# Mutating a minibinder against 2',3'-cyclic-nucleotide 2'-phosphodiesterase

Our target is 2',3'-cyclic-nucleotide 2'-phosphodiesterase from Gammaproteobacteria.

Target sequence: MTFRNAADLYLYPNTLVVVKASGKEVKEWLECSAGQFKQIDIHSNKPQSLINWDGFRTYNFDVIDGVNYQIDVSQPARYDGECQMVNPQAERIKNLTFNGKPVDPNATFLVATNNYRAYGGKFAGTGDSHIAFASPDENRAVLAAWIGAESKRAGEIHPAADNNWRLAPIHSNTDLDIRFETSPADKAAAFIKEKGQYPMNKVAADDIGFAIYQVDLSK

Starting binder, our first template: GYVPVVTEYGTQRVPAGYPVLIVYQVPGSPLAAEAEGSPSIDGEFYLDYFDEQAKEMDEDELEEVEEIIEDANTLAEAIEKVIDFVRRLKRRR

All structures and binding effects here are computed predictions, not experimental findings.

## Round 1: Q25M and L31Q

Modelled with the target, the Q25M and L31Q variant appears to be a weaker binder. Binder L31 lies in a loop against target F180, F191, I192 and M200, a greasy patch where glutamine finds no lasting hold. On a binder strand, M25 trades hydrogen bonds to target Y59 and N114 for contact with Y116 and R117. The pose shifts, and either mutation could be responsible.

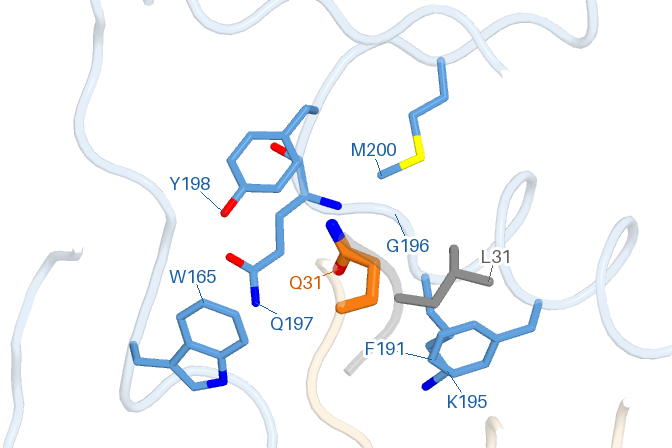
L31Q, old side chain gray and new orange, with target residues including F191 and M200 in blue. Dashes in these pictures mark polar contacts in a single prediction; the description keeps to bonds found in a majority of the models.

## Round 2: L47Y and D48Y

Against the template, the predicted outcome for L47Y and D48Y is a loss. In the binder's first helix, Y47 keeps leucine's contacts with target F3 and R4, but Y48 gives up salt bridges to target R4 and K187, and the binder moves. Removing an acid beside these basic residues plausibly hurts.

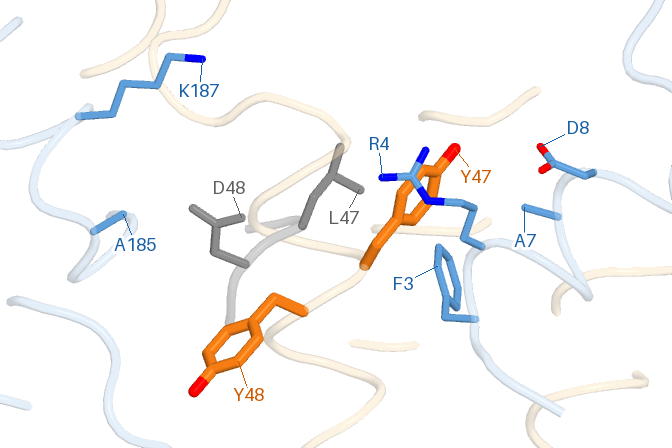
L47Y and D48Y, with target F3, R4 and K187.

## Round 3: P30I and I41L

Predicted affinity after P30I and I41L is about unchanged. The binder's loop proline rests against target L50, L167 and F180, whereas isoleucine only grazes that area. First-helix position 41 also loosens from target F191. New contacts in the shifted pose may compensate, and we keep the template.

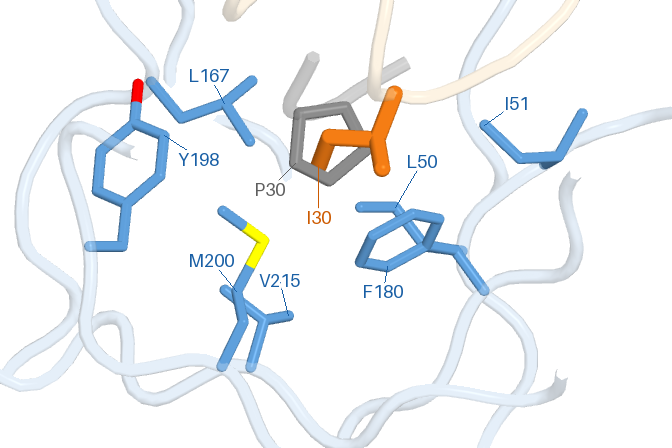
P30I, with target L50, I51, L167 and F180.

## Round 4: L75P and E80D

The L75P and E80D form is predicted to grip the target more tightly, and it becomes our template. In the binder's third helix, P75 still meets target Y12, while D80 preserves the salt bridge to target R57 and hydrogen bonds to T58. A shorter acid may hold these with less flexibility, but such similar contacts leave the gain unexplained.

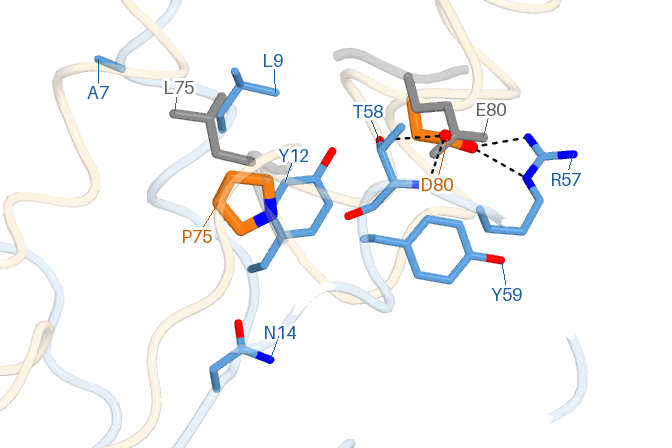
L75P and E80D, with target Y12, R57, T58 and Y59.

## Round 5: V6S and A35Y

In the model, the V6S and A35Y variant seems no different as a binder. Position 6, on the binder's first strand, only skims the target before and after. Loop residue Y35 reaches target F191 where alanine had no steady partner, yet the pair brings no net benefit and we leave it behind.

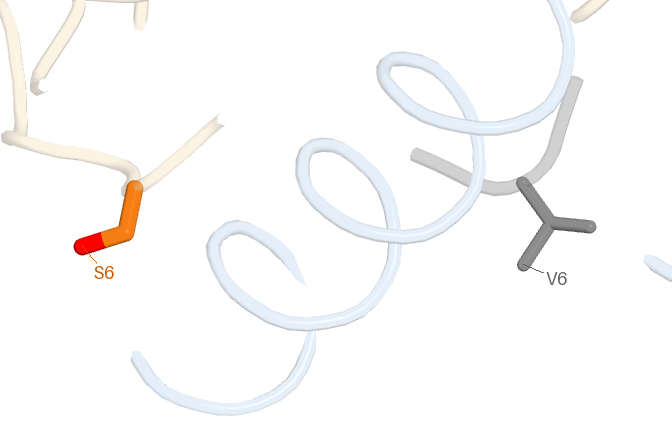
V6S, with the old binder overlaid on the new pose and no target residue close enough to draw.

## Round 6: G28V and F50Y

For G28V and F50Y, the computed result is a loss relative to the template. Binder position 50, in the first helix, keeps touching target F3. Binder V28 meets target W53 but loses glycine's backbone hydrogen bond to Q36, and nearby binder P30 sheds hydrophobic contacts. Perhaps this loop needs glycine's flexibility.

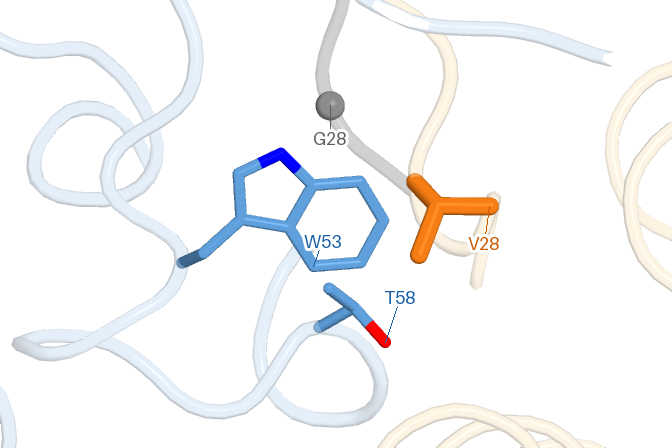
G28V, with target W53 and T58 and the old binder overlaid on the new pose.

## Round 7: Q12A and F50L

Predicted affinity improves after Q12A and F50L, so we carry both forward. On the binder's second strand, A12 loses a hydrogen bond to target S135 and most contact with L16, while binder Y9 gains a backbone hydrogen bond to that same L16. Binder L50 still meets target F3. The smaller alanine may let its neighbours settle, though we cannot separate the two mutations.

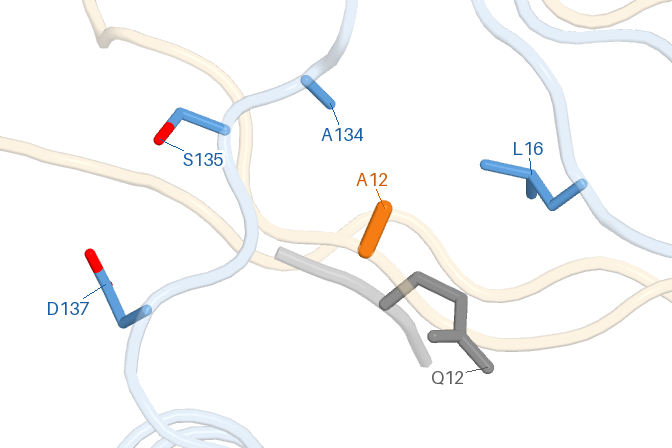
Q12A, with target L16 and S135.

## Round 8: V14F and I83T

With V14F and I83T, the binder is expected to hold less tightly. Its strand position 14 still touches target V18 and L110, and its third-helix position 83 still touches target W53 and F210. The contacts do not explain the loss, although polar threonine may suit those aromatic rings less well.

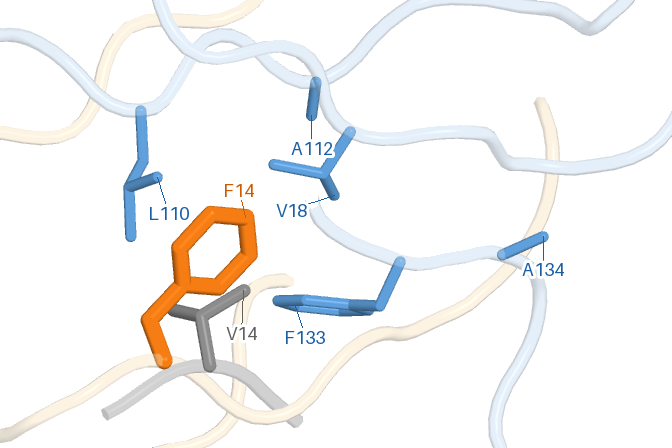
V14F, with target V18, L110 and F133.

## Round 9: R13P and P30Y

The modelled R13P and P30Y variant looks like a weaker binder. On the binder's second strand, P13 finds target F133 and W146, where arginine had no stable contact. But binder Y30 leaves proline's site around target L167 and F180, and neighbouring binder L31 loses contacts too. Tyrosine may be too bulky where isoleucine was tolerated.

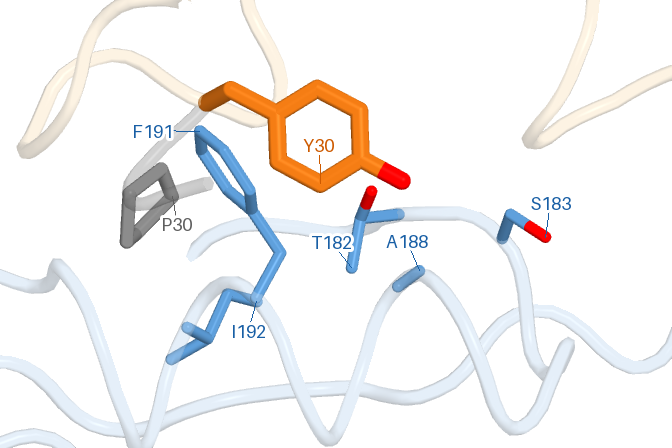
P30Y, with target T182 and F191 and the old binder overlaid on the new pose.

## Round 10: A35S and P75E

Compared with the template, A35S and P75E are a predicted wash, and neither is kept. Binder position 35 still just brushes target A161. Binder E75 maintains contact with target Y12 despite approaching the like-charged D8, which suggests that proline is not essential here.

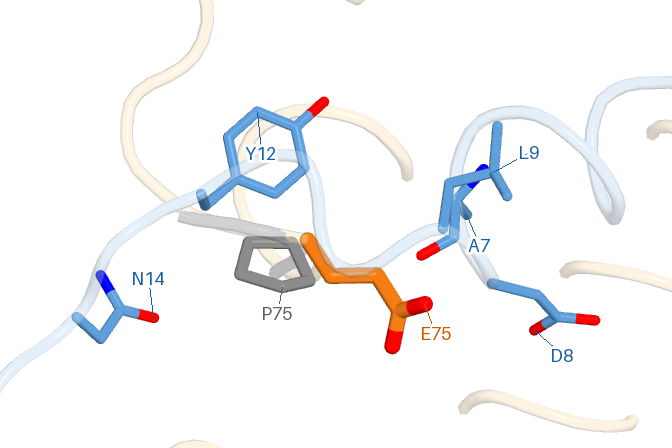
P75E, with target D8 and Y12.

## Round 11: V6S and L31E

Computed affinity falls after V6S and L31E. Binder S6 exchanges contact with target W146 for hydrogen bonds to E156 and I157, but binder E31 abandons the patch around target F180 as the pose changes. Since V6S was tolerated in an earlier pairing, the likelier cause is placing a charge at a hydrophobic site.

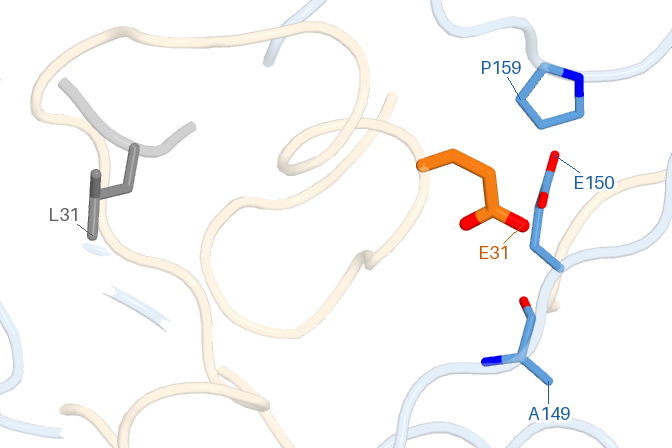
L31E, with target A149, E150 and P159 and the old binder overlaid on the new pose.

## Round 12: L31F and Y49F

The L31F and Y49F form has a looser predicted grip. Binder F31 stays on target F180 and takes over L167 and Y198, which binder P30 loses, hinting at crowding. In the first helix, binder F49 lacks tyrosine's hydroxyl and its hydrogen bond to the backbone of target I208. Either change could matter.

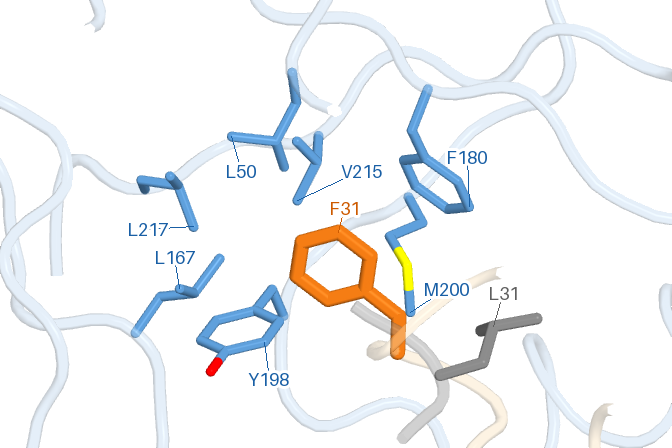
L31F, with target L167, F180, Y198 and M200.

## Round 13: L31I and F45I

Modelled in the complex, the L31I and F45I variant appears to bind more strongly, and it becomes the template. Binder I31 keeps target F180 and moves onto W165, L167 and Y198. In the first helix, binder I45 keeps target K187 and A188, releases F191 and makes a backbone hydrogen bond to S183. Branched aliphatic side chains may fit these surfaces better, but the credit belongs to the pair.

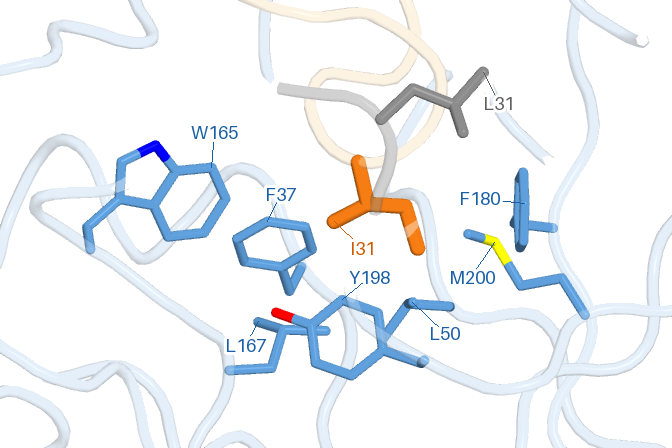
L31I, with target W165, L167, F180 and Y198.

## Round 14: S29N and I45T

Against this template, S29N and I45T give a predicted loss. Binder loop position 29 moves from target I51 to F180 and T182, hydrogen bonding to the latter. Binder T45 keeps its backbone bond to target S183 but no longer nestles against it. Reduced hydrophobic bulk or a rearranged loop may outweigh the added bond.

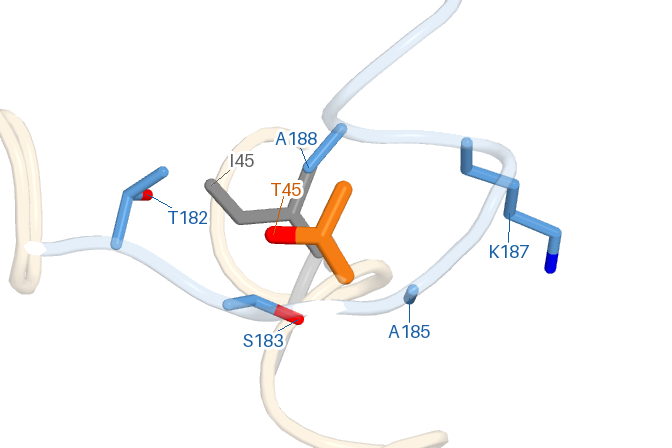
I45T, with target S183, K187 and A188.

## Round 15: V23I and D80L

Expected affinity drops after V23I and D80L. On the binder's third strand, I23 retains valine's contacts and adds target T113. Binder L80 still touches target Y59 but forfeits the salt bridge to R57 and hydrogen bonds to T58. Losing that polar network is the more plausible cause.

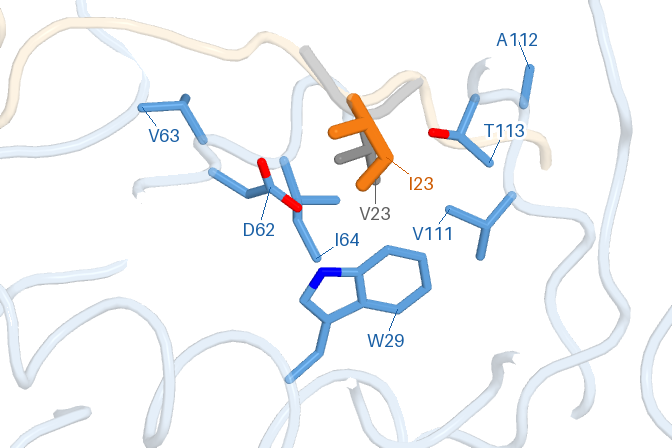
V23I, with target W29, I64, V111 and T113.

## Round 16: T7D and P27Y

The T7D and P27Y form is predicted to hold the target less firmly. Binder Y27 makes fuller contact with target T58 than the loop's proline did, but binder D7 leaves target L16. The pose shifts, and the binder's first strand loses contacts with target E156 and I157. A charge may be poorly suited to lying against leucine.

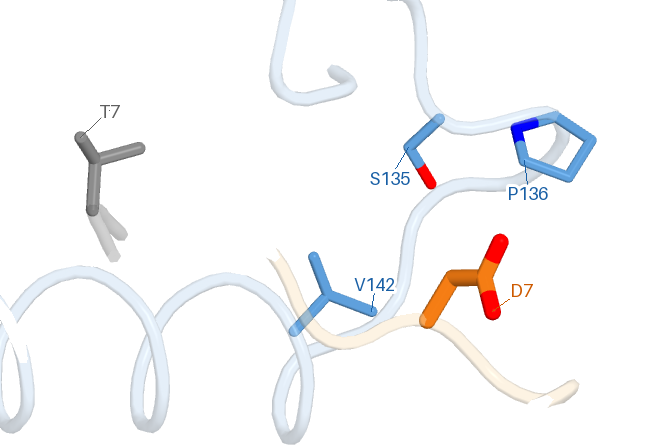
T7D, with target S135, P136 and V142 and the old binder overlaid on the new pose.

## What this target wants

Our best design comes from round 13 and carries Q12A, L31I, F45I, F50L, L75P and E80D. It is predicted to bind far better than the start.

Final sequence: GYVPVVTEYGTARVPAGYPVLIVYQVPGSPIAAEAEGSPSIDGEIYLDYLDEQAKEMDEDELEEVEEIIEDANTPAEAIDKVIDFVRRLKRRR

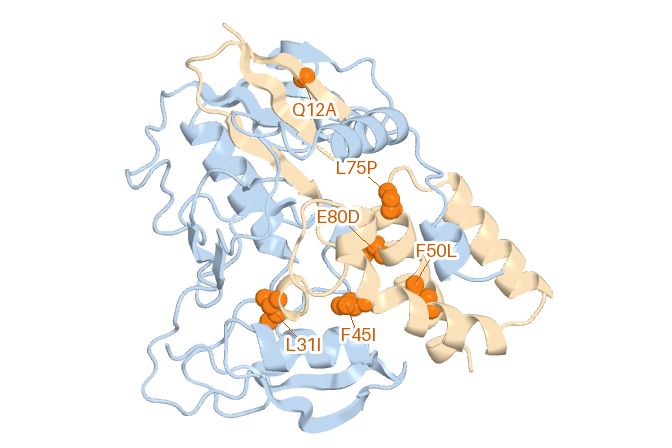
The final complex, target pale blue and binder pale orange, with side chains that differ from the start as orange spheres.

The predictions favor a binder strand that pairs with the target's backbone, with hydrophobic L21 and V23 against target I64 and V111. They also favor nonpolar binder residues, including L47 and L50, around target F3.

In the binder's loop, they favor glycine at 28, proline or isoleucine at 30, and an aliphatic residue at 31 facing target F180, best seen as I31 together with I45. A small residue at 12 does well alongside L50. On the helices, they favor acids at 48 and 80, facing target R4 and R57 respectively, and tyrosine at 49 to bond with target I208. Binder positions 35 and 75 look tolerant.

Because the mutations come in pairs, these preferences are inferences. With that caution, the predictions argue against polar or charged residues at binder position 31, aromatic bulk at 30 or 31, threonine at 45 or 83, and removing the acids that form those salt bridges.